Scientist: A methionine on one of the target's strands stands out, meeting the binder with both side chain and backbone. The target is the copper chaperone PCu(A)C from Dissulfurispira thermophila: MRLRILLIIMAVTVANCVQKPPDIQISDAVTVASPIMHGVVSVFMRISNNGGRDMLVGASTDIDGSVVELHDVKDGKMVKVKGIKIPSHDKIEMIPGGMHIMIFKMPDEIKDGFEFTLYLHFERYGKKAVKLKVVKG

Our first parent sequence is this 67-residue minibinder: DIEELKKEAKKRLRRFFSDYEGDPEMEKLIEEAAERGVEELKRRGLMDLSIEDKVKIAVVMAMPGAV

Colleague: That is target Met78, which lies against binder Phe16, Phe17 and Met63. All structures here are predicted, and the binding outcomes are computed from them, not measured. Each variant is compared with the parent sequence, the best design so far.

Scientist: Does F17Q+L29I make the binder less effective?

Colleague: Yes, far less effective in the prediction. Binder Phe17 rests against target Met37, Met78 and Met102, while binder Leu29 only grazes the surface. The variant has no reliable placement. Losing the ring may matter, but the edits aren't separated.

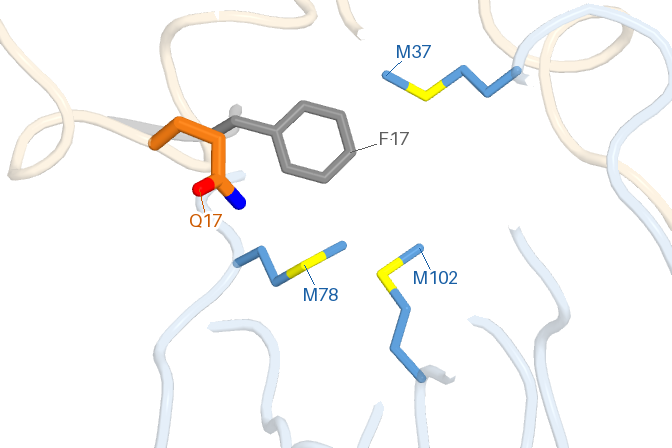
F17Q by target Met37, Met78 and Met102, with the old side chain gray, the new orange and target residues blue. Each close-up shows one of several predicted models, with close polar atoms joined by dashes; the discussion ignores those that don't recur across predictions.

Scientist: How would L29E change engagement?

Colleague: It strengthens predicted engagement and enters the parent sequence. Binder Glu29 sits near the like-charged target Asp108, which hardly explains the gain. Elsewhere, binder Phe16 gains target His71 and Met102, binder Asp19 forms a salt bridge with target Lys80, and binder Glu25 loses its bridge to target Lys105.

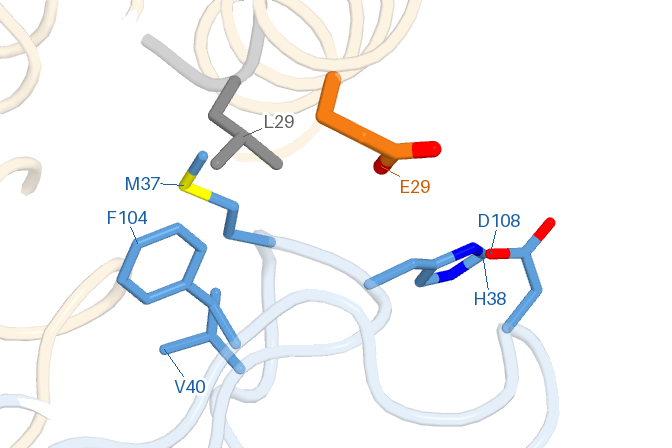
L29E with target Met37, His38, Phe104 and Asp108.

Scientist: What does M26F do to affinity?

Colleague: Predicted affinity falls sharply. Met26, on the binder's second helix, touches target Phe104, whereas the variant finds no dependable pose. A rigid ring may not fit where flexible methionine does.

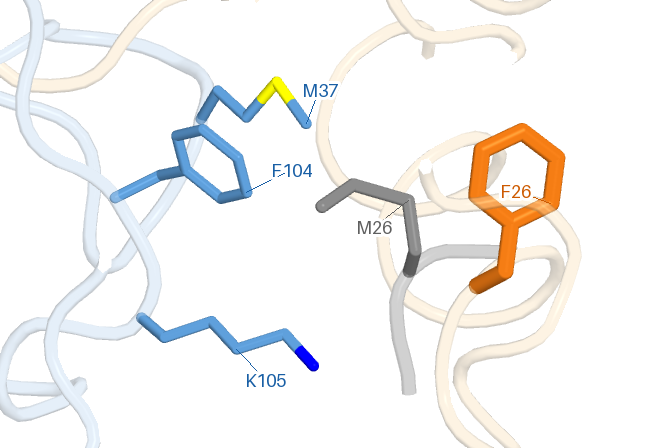
M26F beside target Met37, Phe104 and Lys105.

Scientist: Is the binder less effective with P64A?

Colleague: Yes, much less, as modelled. Binder loop residue Pro64 nestles against target Val32, Ser34 and Ser42, with a backbone hydrogen bond to the last. Alanine leaves the docking uncertain, perhaps because proline's stiffness shapes the loop.

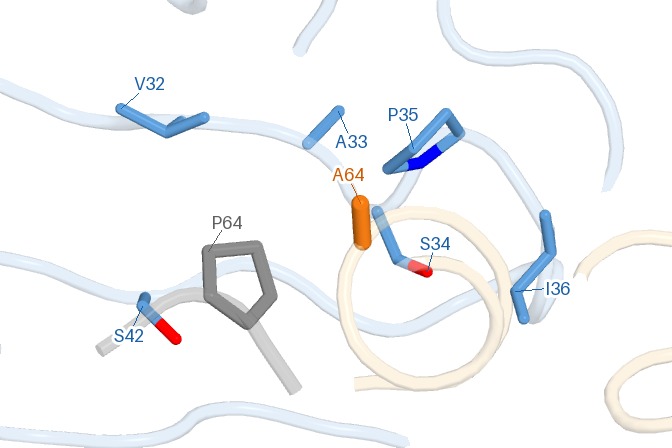
P64A near target Val32, Ser34 and Ser42.

Scientist: How does F17Y alter engagement?

Colleague: It greatly weakens computed engagement. The ring keeps target Met37 and Phe104 but loses Met102, and binder Tyr20 and Met26 lose target Phe104. This greasy patch probably accommodates a hydroxyl poorly.

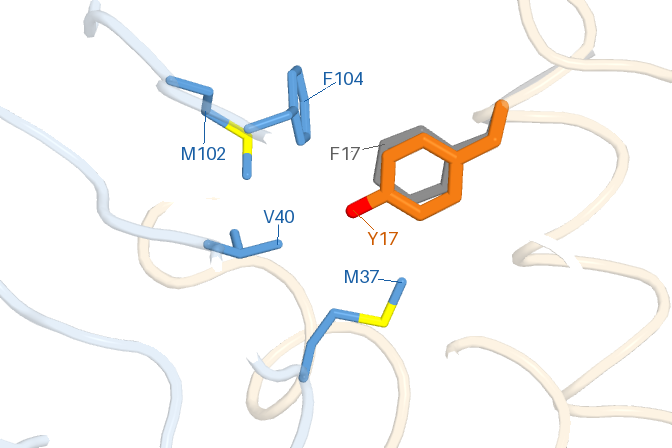
F17Y among target Met37, Met102 and Phe104.

Scientist: Evaluate M63A for affinity.

Colleague: Expected affinity drops steeply. Met63 reaches from the binder's last loop to target Met78 and Met102. Alanine holds no lasting contact, presumably being too short.

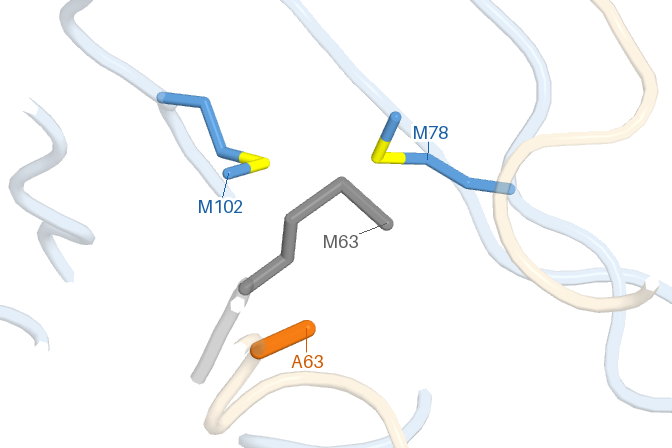
M63A with target Met78 and Met102.

Scientist: Does E40Q render the binder less effective?

Colleague: Yes, far less, by prediction. Glu40, on the binder's second helix, touches target Ile36, and glutamine doesn't. The pose shifts, with binder Phe16 and Phe17 both losing target Met102. The contacts don't explain why so mild an edit moves the binder.

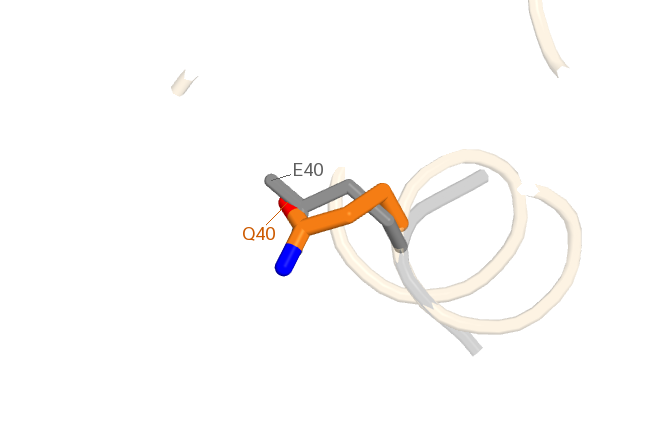
E40Q, with no target residue close enough to draw.

Scientist: How would M63D affect engagement?

Colleague: It strengthens modelled engagement and joins the parent sequence. Aspartate gives up target Met78, keeps Met102 and hydrogen-bonds to Ser42 and His100, suggesting that this spot rewards an acceptor. Binder Arg15 also bonds to the backbone of target Asp75, though the salt bridge to target Lys80 goes.

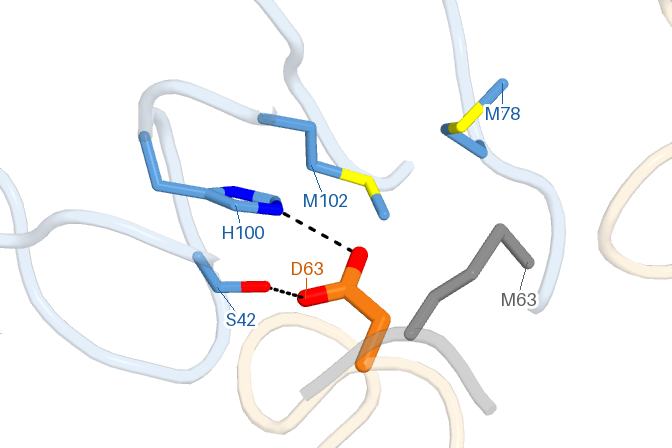
M63D among target Ser42, Met78, His100 and Met102.

Scientist: What happens to affinity with Y20F+M26F?

Colleague: Predicted affinity decreases greatly. Binder Phe20 retains target Met78 and Phe104 but lacks tyrosine's hydrogen bond to target Glu69. Binder position 26 goes from brushing target Met37 and Phe104 to no stable contact. Either edit could contribute.

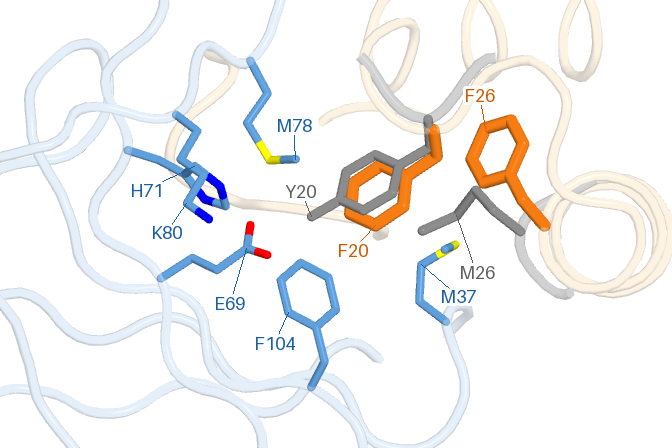
Y20F+M26F with target Met37, Glu69, Met78 and Phe104.

Scientist: Does A62P leave the binder less effective?

Colleague: Yes, the predicted loss is large, and no trustworthy pose emerges. Ala62, ending the binder's third helix, touches target Ile36 and Met37 and makes a backbone hydrogen bond to target Ser34. Proline lacks an amide hydrogen and may distort that arrangement.

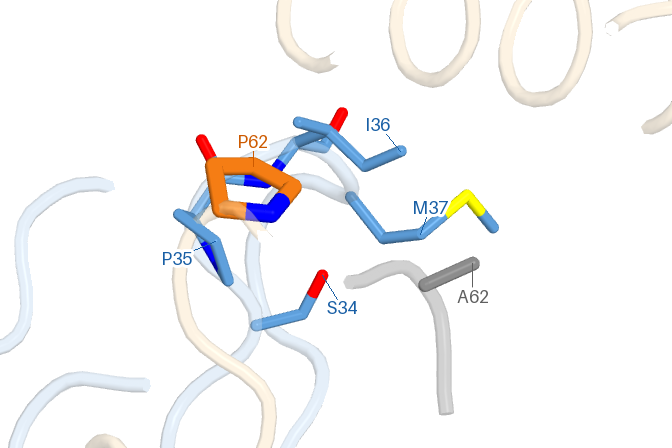
A62P beside target Ser34, Pro35, Ile36 and Met37.

Scientist: How does Y20F alone change engagement?

Colleague: It weakens predicted engagement. This binder loop ring still lies against target Met78 and Phe104, so the missing hydroxyl bond to target Glu69 is the likely cost.

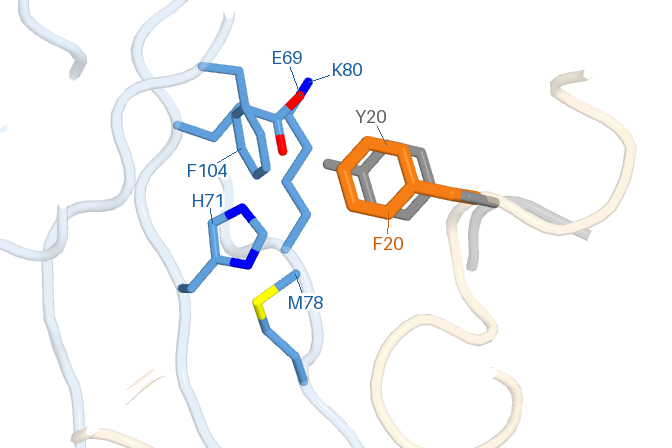
Y20F near target Glu69, Met78 and Phe104.

Scientist: Assess the effect of F16Y+E29Q on affinity.

Colleague: Computed affinity increases, and both edits enter the parent sequence. Binder Tyr16 preserves packing with target Val73, Lys77 and Met78, and the backbone bond to Met78. Binder Gln29, like the glutamate it replaces, touches target Met37 and His38 and bonds to the latter's backbone. These unchanged contacts don't explain the gain, and neither edit can take sole credit.

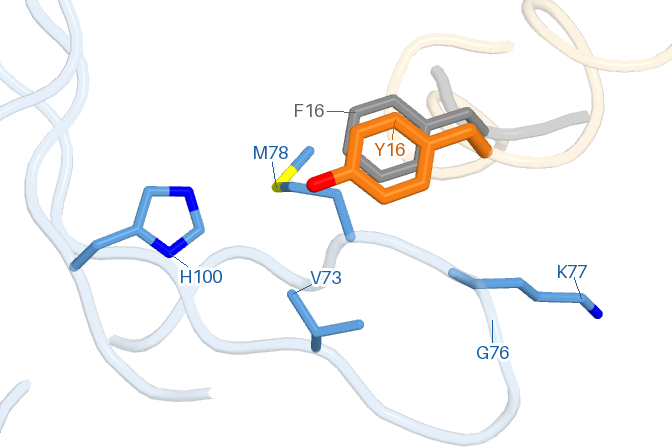
F16Y by target Val73, Lys77 and Met78.

Scientist: Is the binder less effective with D63T?

Colleague: Yes, less effective, as predicted. Threonine loses the hydrogen bonds to target Ser42 and His100 and only skims Met102. Its short, neutral side chain apparently can't replace the carboxylate.

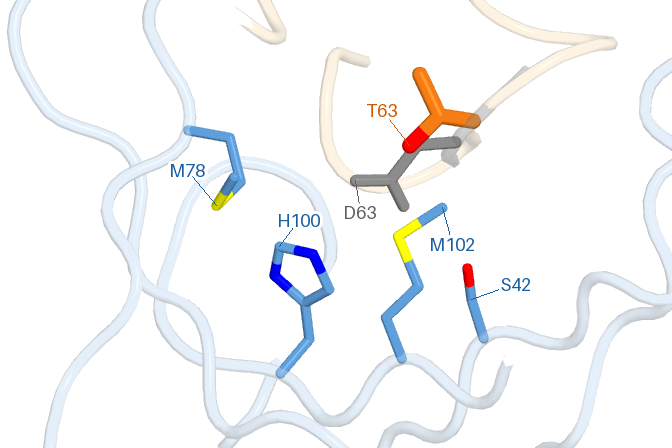
D63T with target Ser42, His100 and Met102.

Scientist: How would Y20K change engagement?

Colleague: Modelled engagement is about unchanged, so the parent sequence stays. Lysine swaps the hydrogen bond to target Glu69 for a salt bridge and still lies along target Met78. A polar tip may matter more here than a ring.

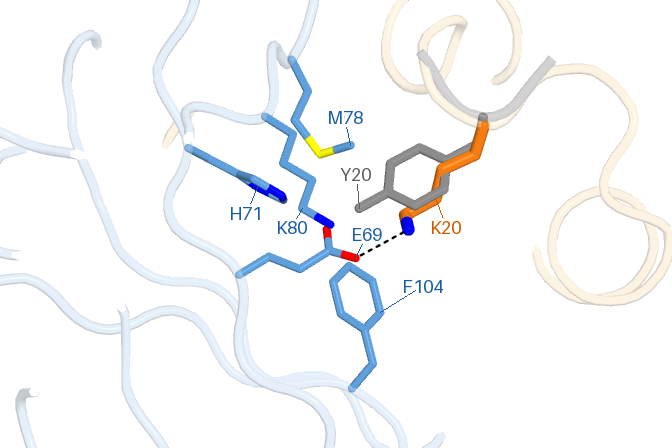
Y20K beside target Glu69, Met78 and Phe104.

Scientist: And the effect of I51T on affinity?

Colleague: Nothing discernible is predicted, and the edit isn't kept. Neither side chain at this position on the binder's third helix makes lasting contact with the target.

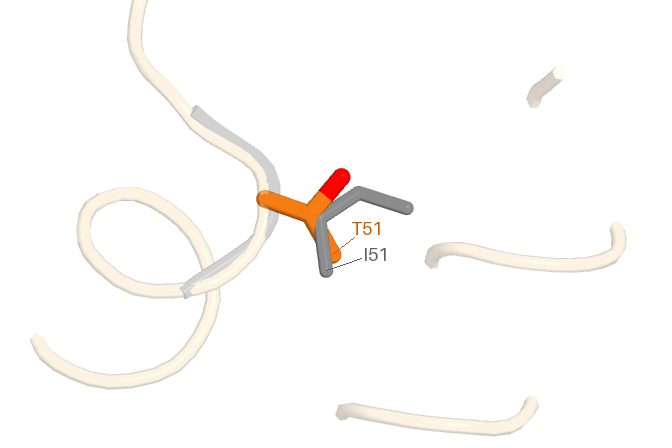
I51T, with no target residue within drawing range.

Scientist: Does Q29R+R36K make the binder less effective?

Colleague: Yes, predicted binding is weaker. Binder Arg29 keeps the bond to target His38's backbone but trades packing on His38 for Phe104. Binder Lys36 still touches target Ile36 and His38, without arginine's hydrogen bond to the histidine. A looser hold there may be responsible, through either edit.

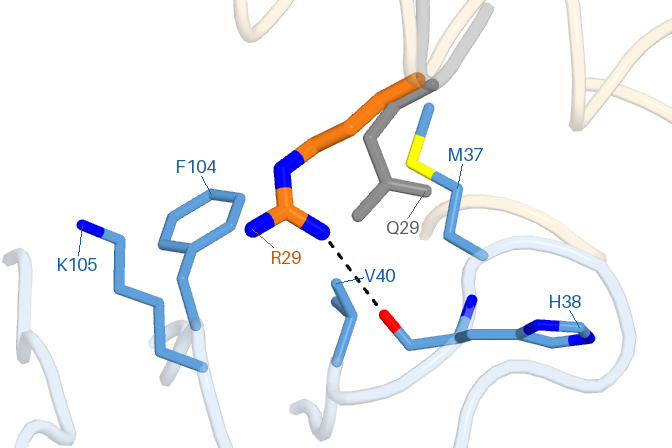
Q29R near target Met37, His38 and Phe104.

Scientist: How does R36F+D63K affect engagement?

Colleague: It severely weakens computed engagement, leaving no credible pose. The edits replace the binder side chains that hydrogen-bond to target His38, Ser42 and His100. That plausibly explains the loss, though each edit's share is unknown.

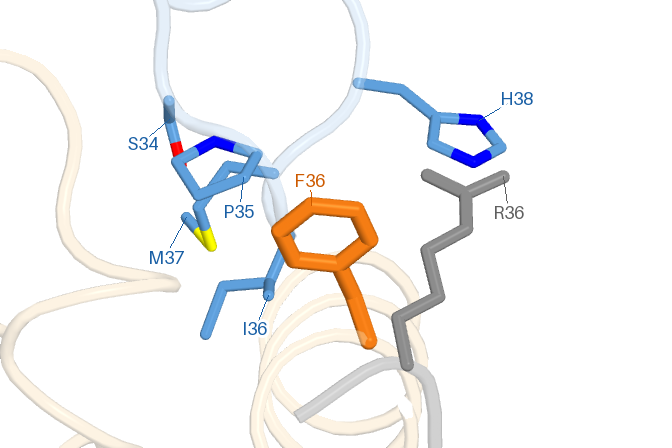
R36F by target Ile36, Met37 and His38.

Scientist: Which design comes out best overall?

Colleague: The one carrying F16Y+L29Q+M63D relative to the start. It has a confidently modelled interface and is predicted to bind far better: DIEELKKEAKKRLRRYFSDYEGDPEMEKQIEEAAERGVEELKRRGLMDLSIEDKVKIAVVMADPGAV

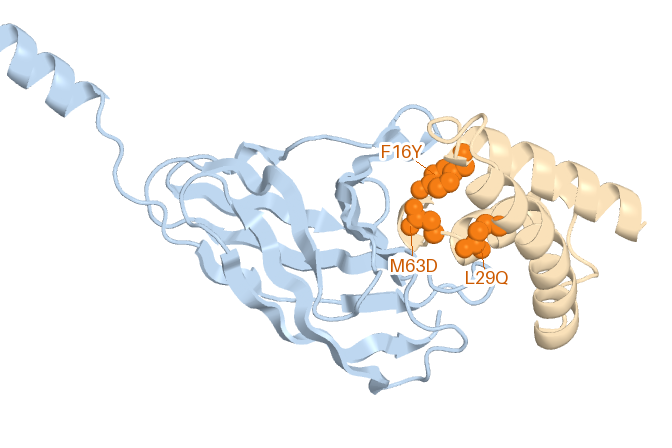
The final complex, with the target pale blue, the binder pale orange and side chains that differ from the start as orange spheres.

Scientist: So what does this target want from a binder?

Colleague: The predictions favor aromatic packing over its methionines, surrounded by well-placed polar groups. Binder position 17 suits phenylalanine, against target Met37 and Met102, while binder Tyr16 packs along target Met78 and pairs with its backbone.

Among polar contacts, they favor binder Asp63 for target Ser42 and His100, and tyrosine or lysine at binder position 20 for target Glu69. Binder Gln29 and Arg36 hold target His38, though their individual contributions are unresolved.

They also favor keeping the binder's flexible Met26, small Ala62, rigid Pro64 and, for unclear reasons, Glu40. On the binder, they argue against a hydroxyl on ring 17, phenylalanine at 20 or 26, proline at 62, and alanine or threonine at 63.